Client: My target is arsenate reductase from Pseudomonadota: MDKMLTIYGIKNCNTMKKAMVWLDQHNVAYDFHDYKKLNISEETLREWAGQVDWTVLLNKAGTTFRRLPQEDKEELTQEKAISLMEQHPSLIKRPVVAQGGKILSIGFKEEEYKKLF

The starting design is a 65-residue minibinder: SNYTAKELIEMALKTIVEVEAIFKEESAKLDLKTEKDRDNYQELAGDSQNLMADAKERLAEAKAQ

Modelled complex:
């Protein structure tokens, strides 16, 4: 269906579980795109960075970022961040909900979901 | 990847130790009365859960050998 939502993220994460449970409970149809099974291309990440600032997409608060070599964490640019996120999908903020390639939301907050869906 | 069972176990244990240490240290810095730090906690916890799942998968692969 041309109105199908896609929710992107990583399956084994409480925030993802909360988001998908909310969508299920509210009868919102969606496809789940598991970053770890399906990967995500730099082309898609660049497309997203054209819609939101790449700094919104990059998960610097997570454990994966803290484990990166210091050189990788310094002097971040959009292209460097896109490369890191492609190599390490857990560096991508989650959930990302999109429809037809347009980002509708990043992260899970119930009040935002109530307004959007 | 052609890792031996011993290598997979060592990689998994190293991941577990590192993730637990980072989570403990970084979560202690957060003030959960603020929305910013609640958001950061969610990202920290979620990524830690993800990496623990990776370690579990490596242990399962080692057991299958």
């Amino acid at each position: 269906m041309d109105k199908m939502l896609t929710i992107y993220g990583i399956k084994n994460c409480n925030t993802m579980k909360k988001a998908m449970v909310w969508l299920d409970q509210h009868n919102v149809a969606y496809d789940f795109h598991d970053y770890k099974k399906l990967n995500i291309s730099e082309e898609t990440l660049r497309e997203w960075a054209g819609q939101v600032d790449w700094t919104v997409l990059l998960n610097k608060a997570g454990t994966t970022f803290r484990r990166l070599p210091q050189e990788d964490k310094e002097e971040l640019t959009q292209e460097k961040a896109i490369s890191l996120m492609e190599q390490h999908p857990s560096l991508i903020k989650r959930p990302v909900v999109a429809q037809g390639g347009k980002i509708l939301s990043i992260g899970f907050k119930e009040e935002e979901y109530k307004k959007l869906f | 990847s052609n890792y031996t069972a011993k290598e997979l176990i060592e990689m998994a244990l190293k991941t577990i130790v590192e993730v637990e240490a980072i989570f403990k240290e970084e979560s202690a810095k957060l003030d959960l009365k603020t929305e910013k730090d609640r958001d950061n906690y969610q990202e920290l916890a979620g990524d830690s859960q993800n990496l623990m799942a990776d370690a579990k998968e490596r242990l399962a692969e080692a057991k299958a050998q």

What does the site look like?

Consultant: It is rich in positive charge, from target Lys36, Arg66, Arg67, Lys93, Arg94 and Lys109. Binder helix 1 meets target Thr63, Arg66 and Arg67, while helix 2 runs past the target loops around Asn12 and Gly62. All structures and binding effects here are computed, not measured.

Client: Binder Glu26, Glu35 and Asp54 form salt bridges with target Arg66, Lys109 and Lys36, and Leu44 grazes the target's Gly62 loop. Would E26F/E35K/L44M/D54S help or hurt?

Consultant: Hurt badly, by prediction. No reliable pose emerges, plausibly because acids paired with this basic surface are gone.

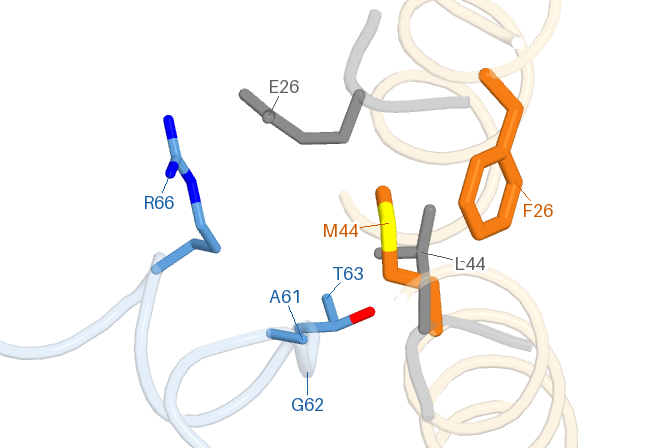
L44M/E26F overlaid on the earlier pose near target Gly62 and Arg66, with old side chains gray, new ones orange and target residues blue. These views use one predicted model apiece and draw its polar contacts as dashes; the description keeps to bonds found in a majority of the models.

Client: Binder Glu18 pairs with target Arg67, and Gln49 hydrogen-bonds to target Asn14. Is E18D/E26K/L44Y/Q49N a stronger or weaker binder?

Consultant: Much weaker, as modelled, with no settled placement. Lysine at 26 may repel target Arg66.

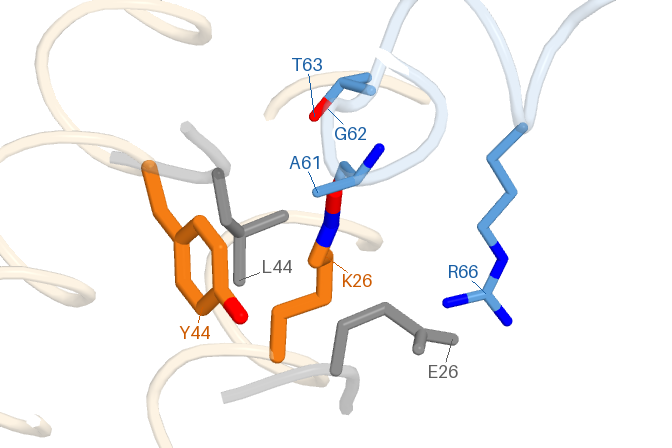
E26K/L44Y beside target Ala61, Thr63 and Arg66.

Client: Binder Thr15 grazes target Arg67, and Glu43 touches target Asn59 and Lys93. Could T15E/E26Q/E43W/Q49M weaken the interaction?

Consultant: Unlikely; it is predicted to stay similar, so the start remains the working design. Glu15 pairs with target Arg67, Gln26 hydrogen-bonds to Arg66, and Trp43 lies against Lys93, Arg94 and Gly107. Met49 lets go of target Asn14, so gains and losses may cancel.

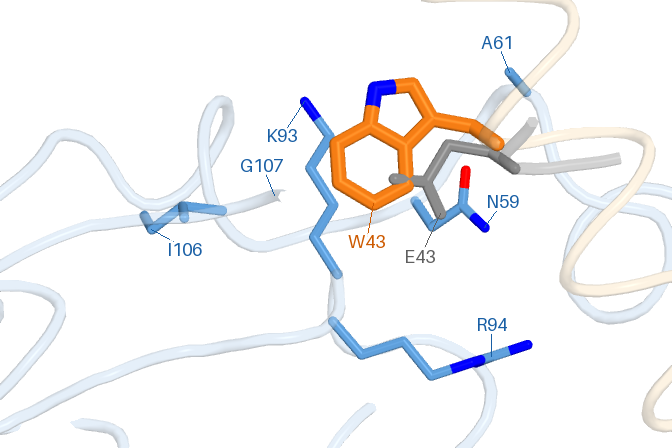
E43W among target Asn59, Lys93, Arg94 and Gly107.

Client: Binder Gly46 skims target Asn12, Cys13 and Arg94, and Ser48 hydrogen-bonds to target Thr63. Would G46W/S48H help or hurt?

Consultant: It is expected to hurt greatly. The variant finds no dependable pose, perhaps because the rings crowd the interface.

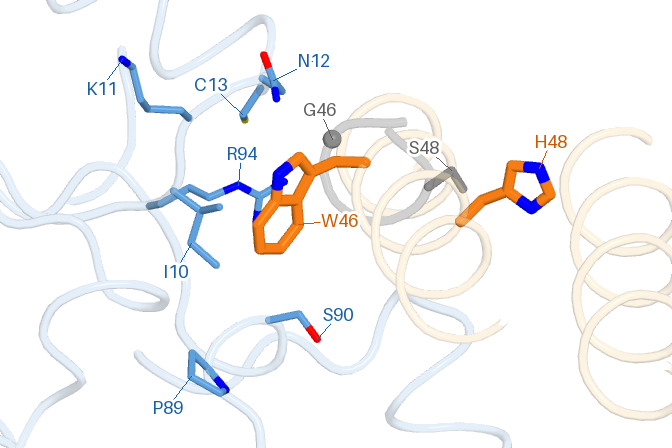
G46W/S48H near target Asn12, Cys13 and Arg94.

Client: Binder Asp39 pairs with target Lys109. Would you call E26D/D39R/S48Q/Q49F stronger or weaker?

Consultant: Far weaker in the prediction, without a clear binding mode. A positive charge facing target Lys109 is one suspect.

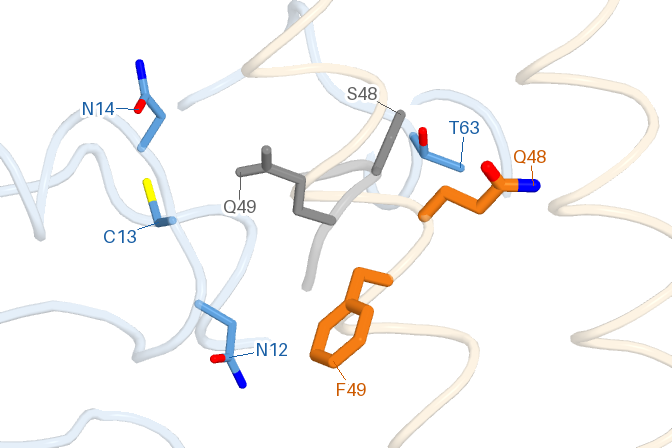
Q49F/S48Q near target Asn14 and Thr63.

Client: Binder Gln42 brushes target Thr15, Asn50 touches target Ile10 and Lys36, and Leu51 rests on target Thr63. Could E35R/Q42S/N50W/L51Y weaken binding?

Consultant: Yes, a large loss is predicted. No convincing complex forms; charge reversal near target Lys109 and added bulk could both contribute.

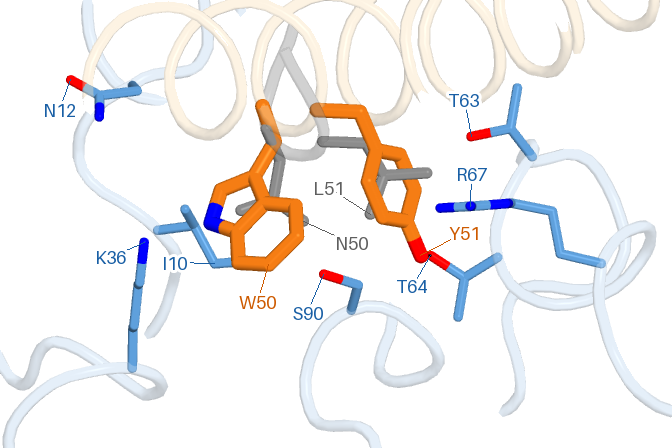
N50W/L51Y near target Ile10, Lys36 and Thr63.

Client: Would E26R/S48Y, changing the partners of target Arg66 and Thr63, help or hurt?

Consultant: Hurt severely, as computed, leaving the pose uncertain. The arginines probably repel, and tyrosine may not fit where serine does.

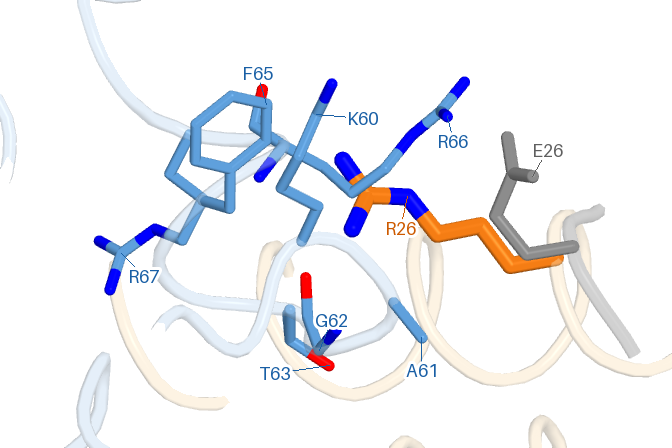
E26R overlaid on the earlier pose near target Ala61 and Arg66.

Client: Binder Asp47 hydrogen-bonds to the backbone of target Thr63 and Thr64. Is D47H/N50E/L51F/D54P stronger or weaker?

Consultant: Predicted to be much weaker, with no trustworthy pose. Histidine probably cannot reproduce those bonds, and proline may disrupt helix 2.

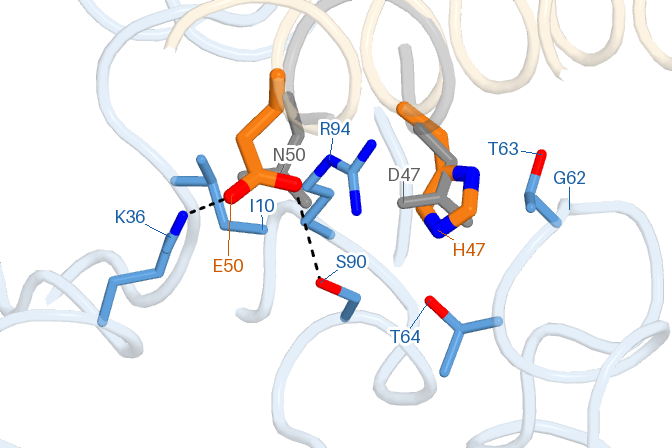
D47H/N50E near target Lys36, Thr63 and Thr64.

Client: E26Q/G46D/Q49M/N50D alters residues facing target Arg66, Cys13, Asn14 and Lys36, respectively. Could it weaken the interaction?

Consultant: Unlikely; stronger binding is predicted, and this becomes the working design. Asp46 hydrogen-bonds to the backbone of target Asn14 and Thr15, while Asp50 pairs with target Lys36 and bonds to Ser90. Met49 lies along target Asn12 to Asn14, and Gln26 holds target Arg66. Since E26Q and Q49M also occur in the neutral variant, the aspartates are plausible contributors, though neither is isolated.

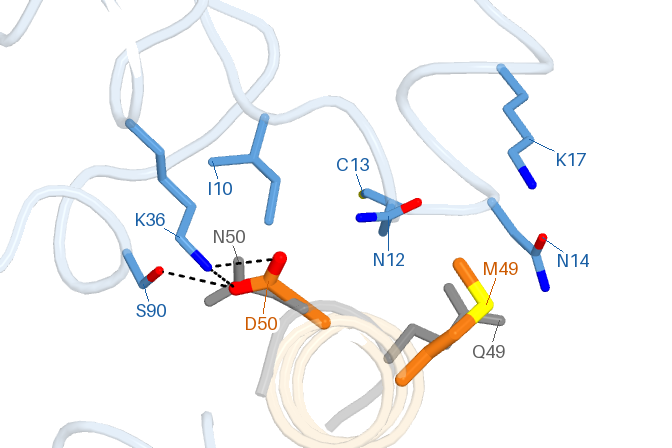
N50D/Q49M near target Asn14, Lys36 and Ser90.

Client: Would E35V/D39N/L44V/D54Q help or hurt? Those acids pair with target Lys109 and Lys36.

Consultant: The expected harm is large, and no firm pose remains. Even without charge reversal, losing these salt bridges seems costly, though Val44 may share the blame.

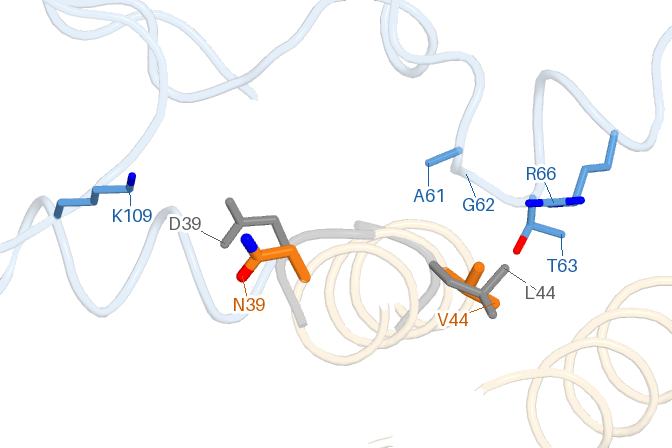
L44V/D39N near target Gly62 and Lys109.

Client: Binder Lys14 has no steady partner, and Met49 covers the target's Asn12 loop. Is K14L/T15E/Q26E/M49R stronger or weaker?

Consultant: Weaker, by prediction. Glu15 and Glu26 form salt bridges with target Arg67 and Arg66, but Arg49 only grazes target Asn14. Lost methionine packing may outweigh the new charge pairs.

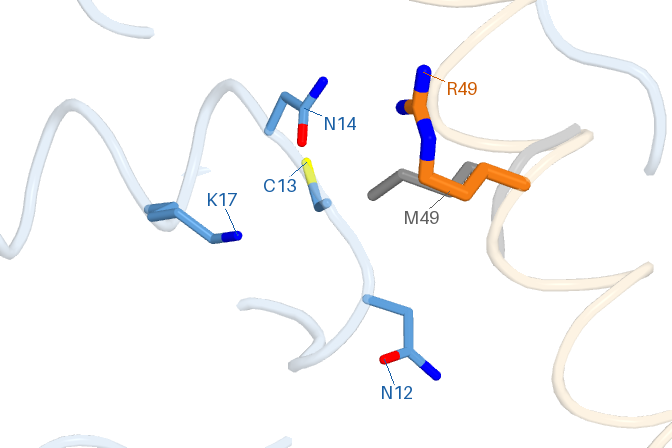
M49R beside target Asn12, Cys13, Asn14 and Lys17.

Client: Binder Ile22 touches target Thr63, Arg66 and Arg67, Glu43 bonds to target Asn59, and binder loop residues Leu30 and Lys33 lack steady contacts. Could I22V/L30Y/K33S/E43W weaken binding?

Consultant: Unlikely; it is modelled as stronger and becomes the working design. Trp43 lies against target Lys93 and Gly107, its backbone bonding to Asn59. Val22 keeps target Thr63 and Arg66, and Tyr30 brushes target Ala61. The tryptophan's broad face may help, but E43W also appears in the neutral variant.

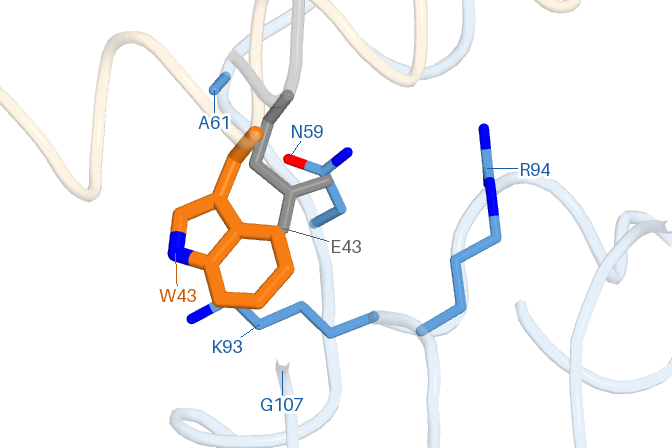
E43W near target Asn59, Lys93 and Gly107.

Client: Binder Asp39 still pairs with target Lys109, and Leu44 now rests on target Ala61. Would D39E/L44R help or hurt?

Consultant: Hurt considerably, the prediction says. Glu39 keeps the salt bridge and Arg44 touches target Ala61 and Gly62, but packing on target Thr63 and Thr64 thins. Extra positive charge may suit this site poorly.

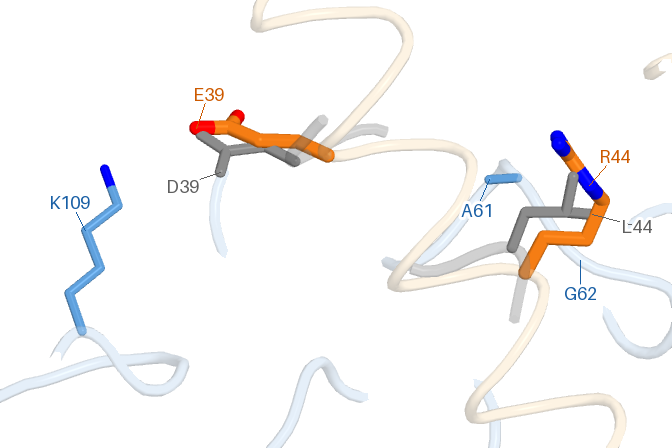
L44R/D39E near target Ala61, Gly62 and Lys109.

Client: Binder Tyr30 brushes target Ala61, and Asp50 engages target Lys36 and Ser90. Is Y30W/D50E stronger or weaker?

Consultant: Neither; predicted binding is comparable, so the working design stays. Trp30 settles on target Ala61 and Glu50 additionally reaches target Arg94, without evident benefit.

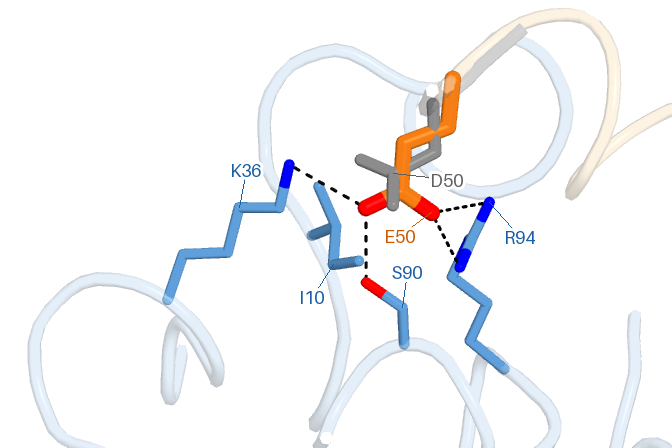
D50E among target Lys36, Ser90 and Arg94.

Client: Binder Glu18 pairs with target Arg67, while Ser48 now lacks a steady contact. Could E18D/S48D weaken the interaction?

Consultant: Unlikely; it is expected to strengthen it, and both mutations join the working design. Asp18 keeps the salt bridge and nestles against target Arg67, while Asp48 hydrogen-bonds to target Thr63. Closer packing, added negative charge or both could be responsible.

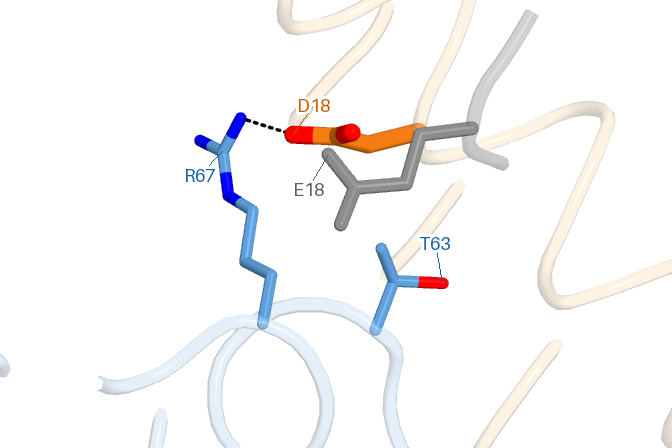
E18D beside target Thr63 and Arg67.

Client: Binder Asp18 and Val22 face the target's Thr63 helix, while Met49 and Ala53 touch target Asn12. Would D18E/V22I/M49R/A53S help or hurt?

Consultant: Hurt greatly, as modelled. Ser53 hydrogen-bonds to target Asn12, but Arg49 retains only target Asn14. Methionine's packing again looks valuable, although the helix 1 reversions could matter too.

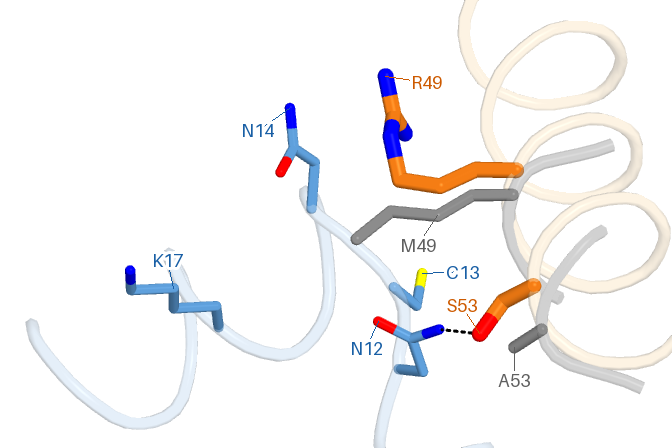
M49R/A53S near target Asn12, Cys13 and Asn14.

Client: Binder Lys14 sits near the like-charged target Arg67, and Leu44 touches target Gly62. Is K14H/L44F stronger or weaker?

Consultant: Far weaker, by prediction, despite easing that repulsion. Phe44 shifts onto target Ala61, and binder Met49 loses target Asn12. The ring may nudge helix 2, but the contacts hardly explain so large a drop.

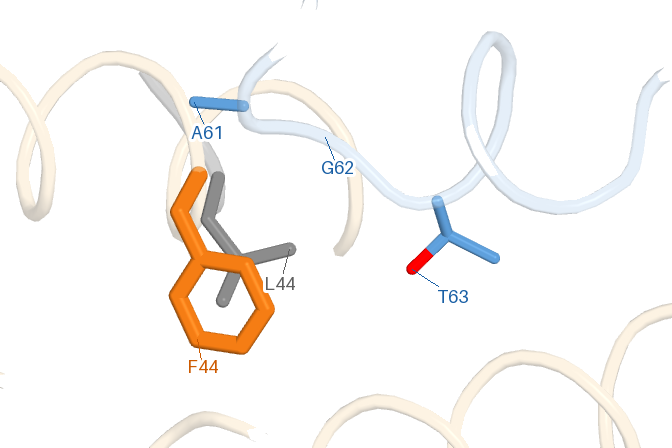
L44F beside target Ala61, Gly62 and Thr63.

Client: Binder Val19 grazes target Thr63, and Gln26 hydrogen-bonds to target Arg66. Could D18E/V19I/V22I/Q26K weaken binding?

Consultant: Yes, the computed loss is large. Lys26 leaves target Arg66 for Ala61, and binder Thr15 loses its bond to target Arg67. Although binder Glu25 picks up Arg66, repulsion at position 26 may contribute.

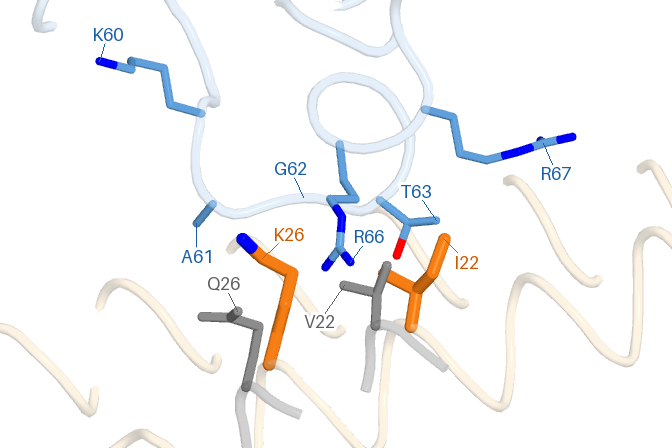
V22I/Q26K near target Ala61, Thr63, Arg66 and Arg67.

Client: Which design comes out best overall?

Consultant: The one carrying E18D/I22V/E26Q/L30Y/K33S/E43W/G46D/S48D/Q49M/N50D. It has a confidently modelled interface and is predicted to bind far better than the start: SNYTAKELIEMALKTIVDVEAVFKEQSAKYDLSTEKDRDNYQWLADDDMDLMADAKERLAEAKAQ

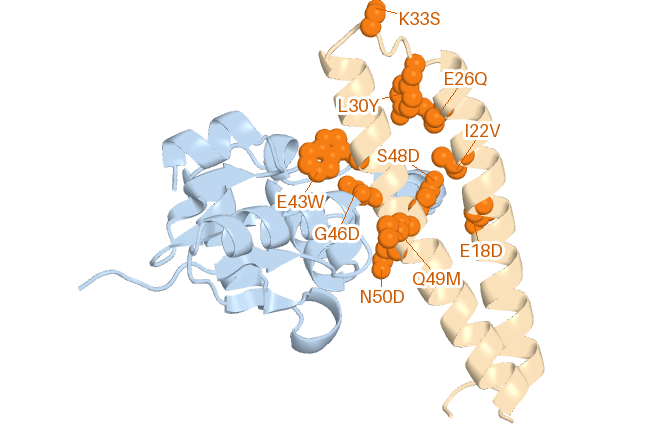
The final complex, with the target pale blue, the binder pale orange and side chains that differ from the start as orange spheres.

Client: So what does this target want from a binder?

Consultant: The predictions favor an acidic face: binder Asp18 against target Arg67, Glu35 and Asp39 against Lys109, and Asp54 plus either acid at 50 against Lys36. Binder Asp46 and Asp47 offer short carboxylates to the target backbone, while Asp48 and Gln26 hydrogen-bond to target Thr63 and Arg66. For packing, they favor binder Val22, Trp43, Leu44 and Met49.

They disfavor positive residues at binder positions 26, 35, 39 and 49, removing the acids on helix 2, rings at 46, 48, 50 and 51, and every replacement tried for Leu44. Because the mutations all come in groups, each single-position preference remains an inference.